A tyrosine on a loop of translation initiation factor IF-1 from Synechococcus sp. stands out in this binding site: the starting nanobody (VHH) both packs around it and hydrogen-bonds to its backbone. Polar loop residues and a hydrophobic patch on the target's strands lie nearby.

Target sequence: MSKEDAIEMEGVVTESLPNAMFRVDLDNGFNVLAHISGKIRRNYIKILPGDRVKVELSPYDLNKGRITYRLKKK

Starting nanobody: QLQLVESGGGLVQAGGSLRLSCTASGSTIYMGWFRQGPGKEREFVAVIFVDNGGTYYVDSVKGRFTISRDNAKNTLYLQMNSLKSEDTAVYYCAAQVSYSSGMDYWGKGTRVTVSS

Here is the predicted structure of the unmutated complex.
């Protein structure tokens, strides 16, 4: 999977799950399971329900999302 | 085994329109279109999330292409308007059948040629 093929969507976190996993309601209406990126983890960025986030998806496996940015401060 | 059969490709003048179809032999959760132009790597075009109808498009086709699906016929469509020469490619239908798999099912492709 190359970086140029990634699907990037915005959404709102609806649920925090164990092991730094989250459910995100994407702006297209789809709810995905997403993990935080290494960048998010290394910078100690906390993700909470209600946060607006950017999620990367692979067009070759749409079940797996990765949170790459927290877009708004809560 | 899921089979995907595309149709609707052909020769069209720039500025014109074309509608591609893809019939699936069974249930899917995601369906999409990819394309491969001459001398280029295959690239993503559009996807539909079958259960809720959500869609996503690559930026280069937004506003010009529309993905849709007829659930009763298990048929995916790509309406392509305002076609440009850079849209020339073999268009592939692809599908994902379960949450535990990937986009593992692919059609053989349908050729679209946009002439100026």
């Amino acid at each position: 999977m190359s970086k140029e093929d990634a699907i990037e969507m915005e959404g709102v976190v609806t649920e925090s799950l164990p092991n730094a996993m989250f459910r995100v309601d994407l702006d297209n209406g789809f709810n995905v399971l997403a993990h935080i990126s290494g960048k998010i983890r290394r910078n100690y960025i906390k993700i909470l329900p209600g946060d607006r986030v950017k999620v990367e998806l692979s067009p070759y496996d749409l079940n797996k999302g990765r949170i790459t940015y927290r877009l708004k401060k809560k | 085994q899921l089979q995907l059969v595309e149709s609707g490709g052909g020769l069209v003048q720039a500025g014109g329109s074309l509608r591609l179809s893809c019939t699936a032999s069974g249930s899917t959760i995601y369906m999409g279109w990819f394309r491969q132009g001459p001398g280029k790597e295959r690239e993503f075009v559009a996807v539909i999330f079958v259960d809720n109808g959500g869609t996503y498009y690559v930026d280069s086709v937004k506003g010009r292409f529309t993905i849709s699906r007829d659930n009763a016929k298990n048929t995916l469509y790509l309406q392509m308007n305002s076609l440009k020469s850079e849209d020339t490619a073999v268009y592939y239908c692809a599908a994902q059948v379960s949450y535990s798999s990937g986009m593992d099912y692919w059609g053989k492709g349908t050729r679209v040629t946009v002439s100026s």

All structures and shifts in binding are computed, and none has been checked by experiment. Residues are numbered sequentially along each chain, without an antibody scheme.

## Positions 51, 56 and 99

What happens when the binder has phenylalanine in place of Asp51, lysine in place of Tyr56 and histidine in place of Tyr99? Predicted affinity decreases. Tyr56 originally rests against target Ile7 and Met9 and hydrogen-bonds to the Glu8 backbone, Tyr99 meets target Asn63, and Asp51 has no steady partner. Lysine may suit the hydrophobic patch poorly, but the candidate cannot be placed reliably, and no single substitution can be blamed.

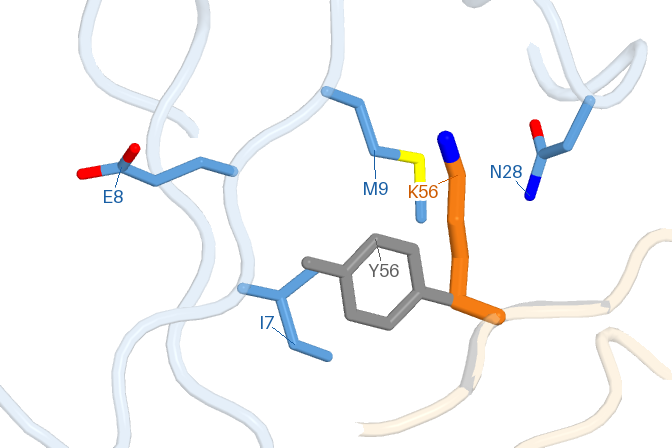
Lysine (orange) in place of Tyr56 (gray), laid onto the earlier pose beside target Ile7, Glu8, Met9 and Asn28 (blue). Only one of the repeated predictions is pictured each time, with dashes for its possible hydrogen bonds; the text goes by what most predictions agree on, which may be fewer bonds.

## Position 103

Does phenylalanine in place of Met103 help? Predicted affinity stays about level. The ring keeps methionine's packing and backbone hydrogen bond with target Tyr60 and also reaches Pro59 and Leu62. Elsewhere, gains and losses may cancel: binder Val47 meets target Phe30 and Leu62, for example, while binder Phe49 leaves target Met9.

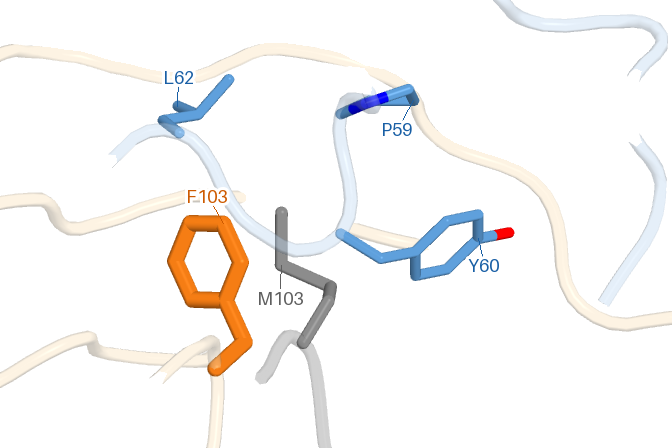
Phenylalanine in place of Met103, with target Pro59, Tyr60 and Leu62.

## Position 99

How does valine in place of Tyr99 fare? There is little change in predicted affinity. Valine still touches target Asn63 and hydrogen-bonds to it through the backbone, which needs no ring. Binder Ser101 loses its own bond to Asn63 at no evident cost.

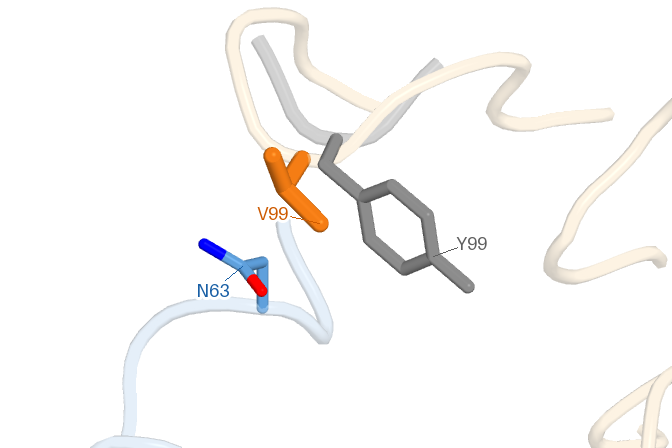
Valine in place of Tyr99, with target Asn63.

## Position 102

What does serine in place of Gly102 do? It leaves predicted affinity much as it was. Glycine only grazes target Tyr60 and Asp61, and although serine settles against Asp61, that contact seems to add little.

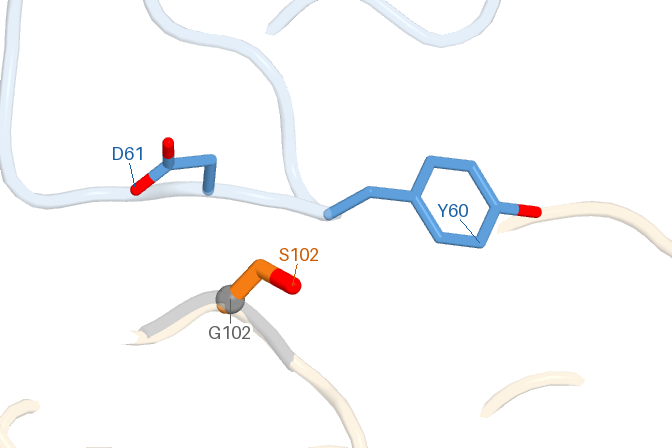
Serine in place of Gly102, with target Tyr60 and Asp61.

## Position 96

What follows from tyrosine in place of Gln96? Predicted affinity decreases sharply. Glutamine hydrogen-bonds to target Asp61 and the Leu62 backbone. A bulky, rigid ring probably cannot reproduce the amide's bonding geometry, though no dependable pose is available to show this.

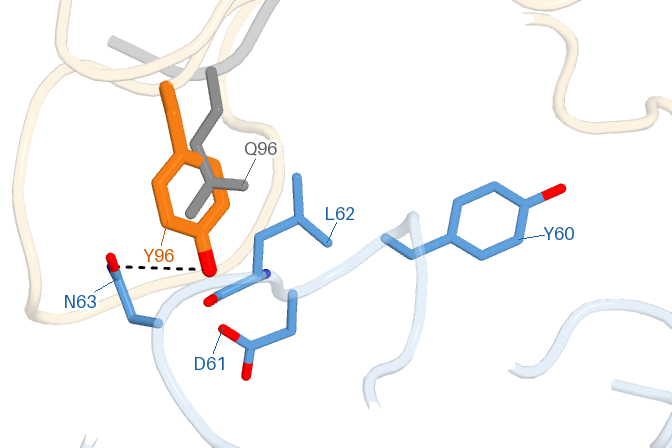
Tyrosine in place of Gln96, with target Tyr60, Asp61, Leu62 and Asn63.

## Position 101

Does histidine in place of Ser101 matter? Predicted affinity holds steady. Serine's backbone hydrogen bond to target Asn63 gives way to faint contact with Asp61 and Asn63, again suggesting that this bond is dispensable.

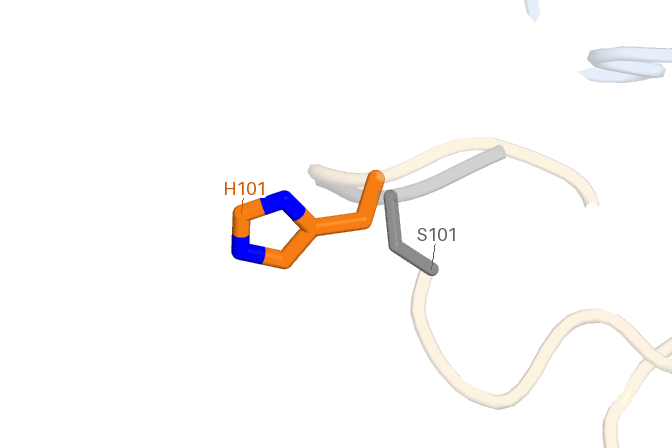
Histidine in place of Ser101, with no target residue near enough to draw.

## Position 55

What about glutamine in place of Thr55? Predicted affinity hardly moves. Both residues merely brush target Asn28, so the longer side chain finds no new partner.

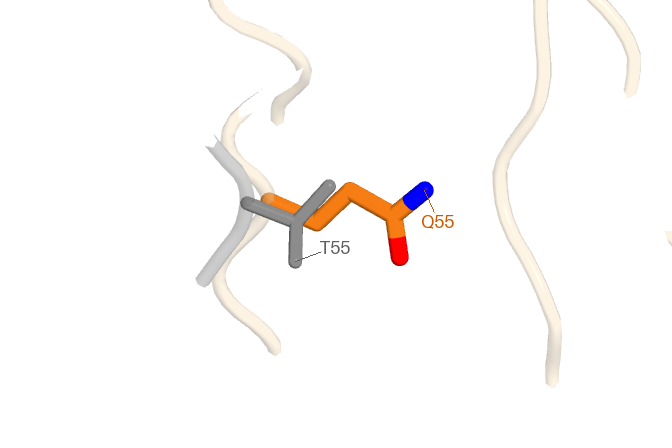
Glutamine in place of Thr55, with no target residue near enough to draw.

## Position 54

How does alanine in place of Gly54 compare? Predicted affinity increases, and this candidate replaces the starting nanobody as the best design so far. Glycine scarcely reaches target Asn28, whereas alanine packs against it, and binder Phe49 gains contact with target Leu62. The methyl group may fill a small gap or steady the binder's loop.

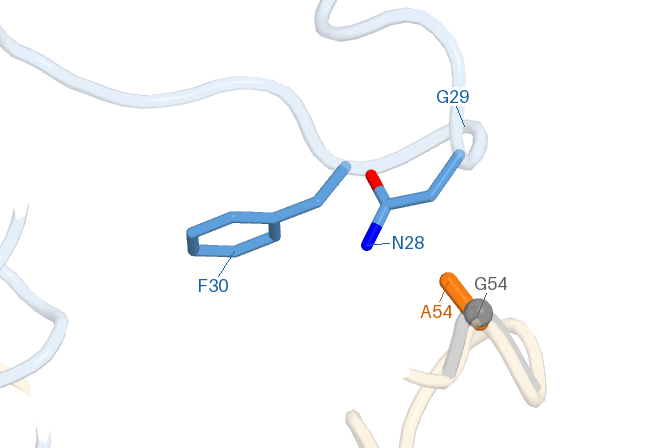
Alanine in place of Gly54, with target Asn28, Gly29 and Phe30.

## Position 99 again

With Ala54 carried forward, what does serine in place of Tyr99 bring? Predicted affinity is essentially unchanged. Packing against target Asn63 disappears, as does binder Ser98's bond to it, but the backbone hydrogen bond from position 99 survives. The ring appears to contribute little.

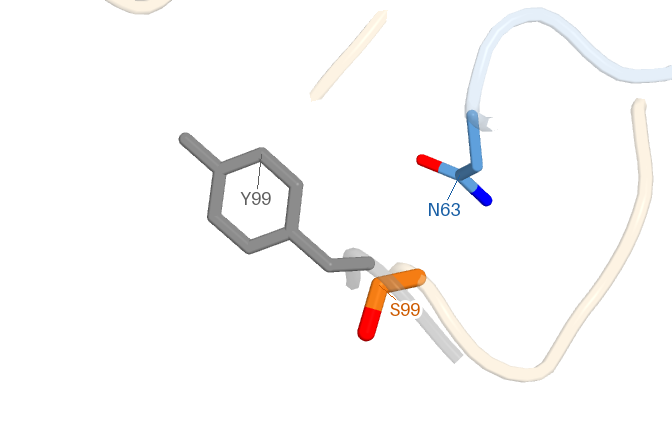
Serine in place of Tyr99, with target Asn63.

## Positions 30, 56 and 99

What comes of phenylalanine in place of Tyr30, asparagine in place of Tyr56 and phenylalanine in place of Tyr99? Together they decrease predicted affinity. Binder position 30 loses its hydrogen bond to target Asn63 and trades contact with target Phe30 for Pro59, keeping Leu62. Asn56 touches target Ile7 but misses Met9. These losses may outweigh gains such as Phe99's packing against target Phe30 and Leu62, though the effects cannot be separated.

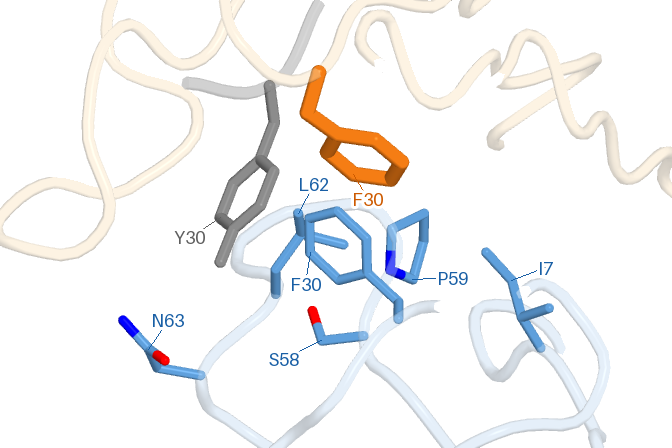
Phenylalanine in place of binder Tyr30, with target residues including Phe30, Pro59, Leu62 and Asn63.

## Position 102 again

Does arginine in place of Gly102 make a difference? Predicted affinity remains about the same, although a glancing contact becomes packing and a salt bridge with target Asp61. The cost of pulling water off the charges and restraining a long side chain may offset the attraction.

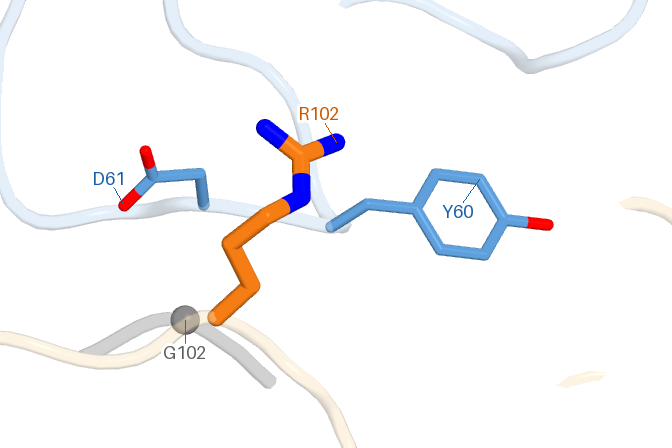
Arginine in place of Gly102, with target Tyr60 and Asp61.

## Back to position 99

And threonine in place of Tyr99? No real shift in predicted affinity results. Threonine retains both the packing and the backbone hydrogen bond with target Asn63. Like valine and serine, it suggests that the main chain does the work here.

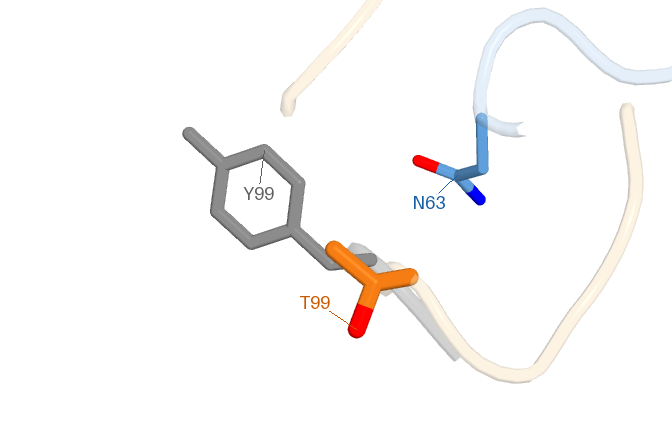
Threonine in place of Tyr99, with target Asn63.

## Position 30

What is the effect of histidine in place of Tyr30? It increases predicted affinity, and His30 joins Ala54 in the best design so far. Like tyrosine, histidine lies against target Phe30 and Leu62 and hydrogen-bonds to Asn63. New packing appears elsewhere: binder Phe49, Gln96 and Met103 meet target Leu57, Asp61 and Leu62, respectively. The smaller ring may let the surfaces sit closer.

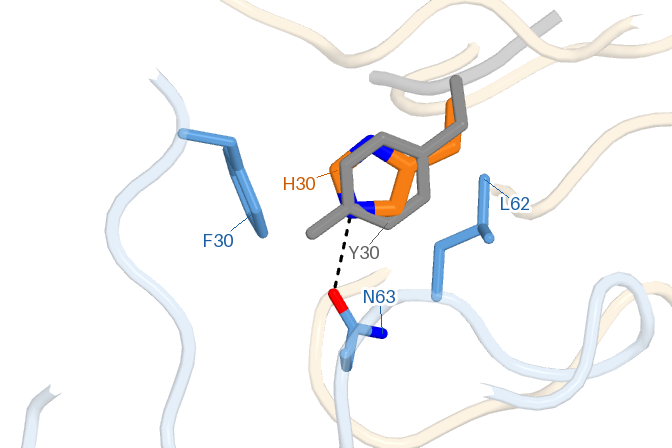
Histidine in place of binder Tyr30, with target Phe30, Leu62 and Asn63.

## Position 103 again

How does this design respond to isoleucine in place of Met103? Its predicted affinity decreases. The packing and backbone bond with target Tyr60 persist, but contact with Leu62 is lost, as is binder Phe44's packing against target Asp5. Since phenylalanine was tolerated earlier and also reached Leu62, isoleucine's shorter, branched shape may be the problem.

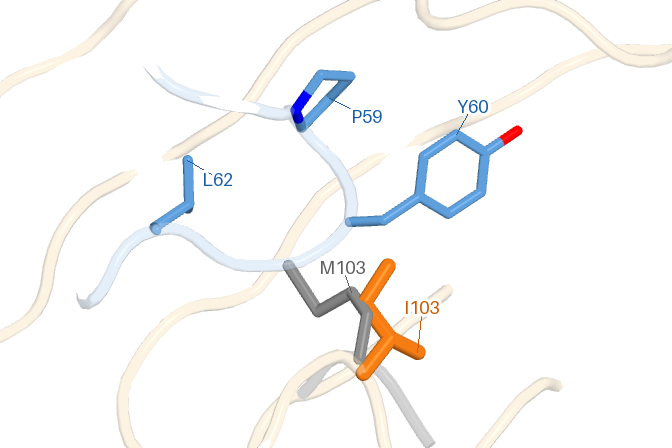
Isoleucine in place of Met103, with target Pro59, Tyr60 and Leu62.

## Position 30 again

What happens with threonine in place of His30? Predicted affinity decreases steeply, and no reliable pose emerges. Threonine is polar but presumably too short to cover target Phe30 and Leu62 and reach Asn63 as histidine and tyrosine do.

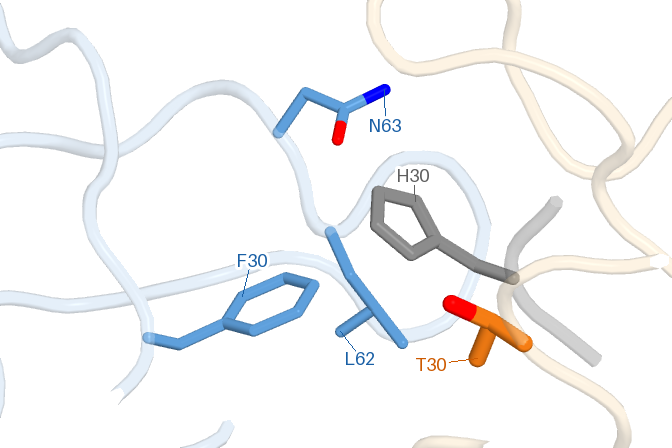
Threonine in place of binder His30, with target Phe30, Leu62 and Asn63.

## Positions 52, 55 and 96

How do glutamine in place of Asn52, tyrosine in place of Thr55 and lysine in place of Gln96 fare together? The decrease in predicted affinity is large. The original residues hydrogen-bond to target Gly29, Asn28, Asp61 and Leu62, while the candidate's pose is too uncertain to read. Losing Gln96 is a plausible cause, given the earlier tyrosine result, but the other substitutions may contribute.

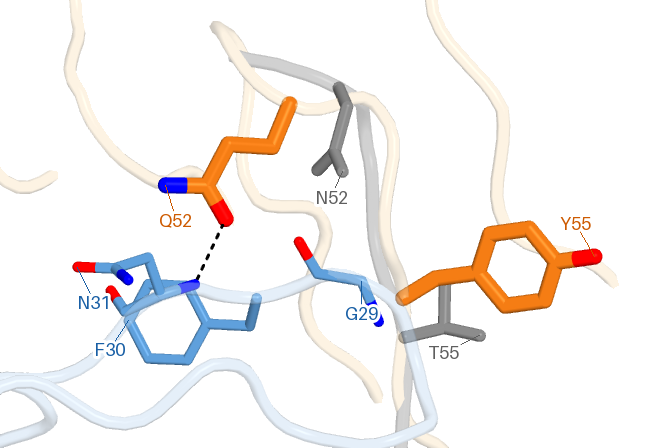
Glutamine in place of Asn52 and tyrosine in place of Thr55, with target Gly29, Phe30 and Asn31.

## Positions 29, 49 and 102

What results from leucine in place of Ile29, asparagine in place of Phe49 and lysine in place of Gly102? Predicted affinity increases, and all three are kept. Leu29, like isoleucine, only skims target Asn63. Asn49 holds target Phe30 but gives up Leu57 and Leu62, and Lys102 packs against target Asp61, which glycine grazed. Binder Val47 gains target Phe30, and Ala54 shifts from target Asn28 to Gly29 and Phe30. This repacking may outweigh the loss of binder His30's bond to Asn63 and Gln96's packing with Asp61, but no substitution can be credited alone.

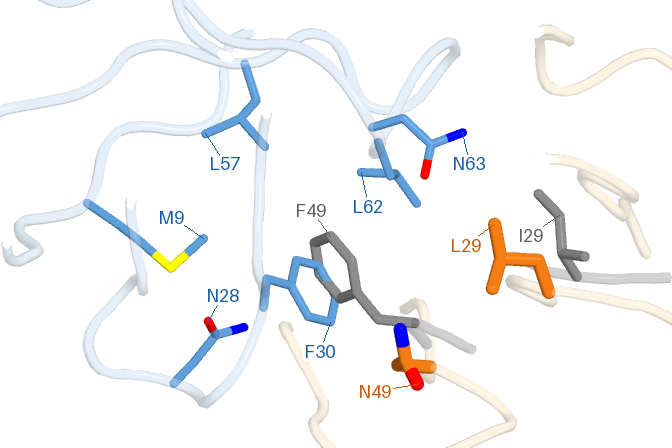
Asparagine in place of Phe49 and leucine in place of Ile29, with target residues including Phe30, Leu57, Leu62 and Asn63.

## What the predictions favor

The best design overall carries Leu29, His30, Asn49, Ala54 and Lys102. Its predicted affinity is far above the starting nanobody's, and its interface is modelled with confidence.

Final sequence: QLQLVESGGGLVQAGGSLRLSCTASGSTLHMGWFRQGPGKEREFVAVINVDNGATYYVDSVKGRFTISRDNAKNTLYLQMNSLKSEDTAVYYCAAQVSYSSKMDYWGKGTRVTVSS

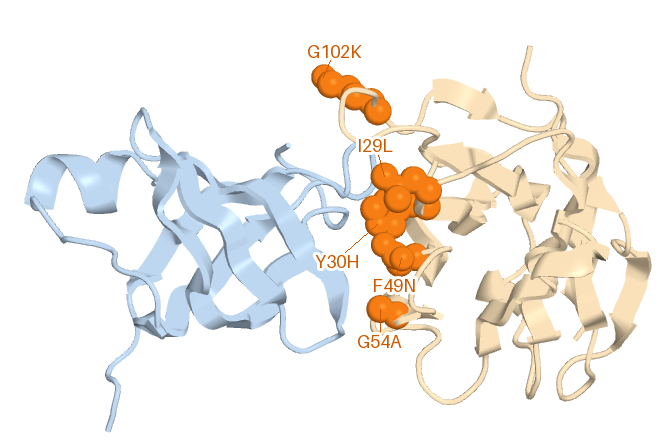
The final complex, with the target pale blue, the binder pale orange and side chains that differ from the start as orange spheres.

Around target Pro59 and Tyr60, the favored design offers a hydrophobic surface built from binder Phe34, Phe44, Met103 and Trp106, with methionine or phenylalanine suiting position 103. Binder Gln96 supplies an amide for target Asp61 and the Leu62 backbone, while Tyr56 covers target Ile7 and Met9. Near target Phe30, the predictions favor a compact polar ring at binder position 30 and alanine at 54. Position 99 holds target Asn63 through its backbone and accepts varied side chains, and added contact from position 102 alone brings no clear gain.

The predictions argue against tyrosine at 96, threonine at 30 and isoleucine at 103. They also suggest keeping Tyr56, though less firmly, because it was only replaced alongside other residues.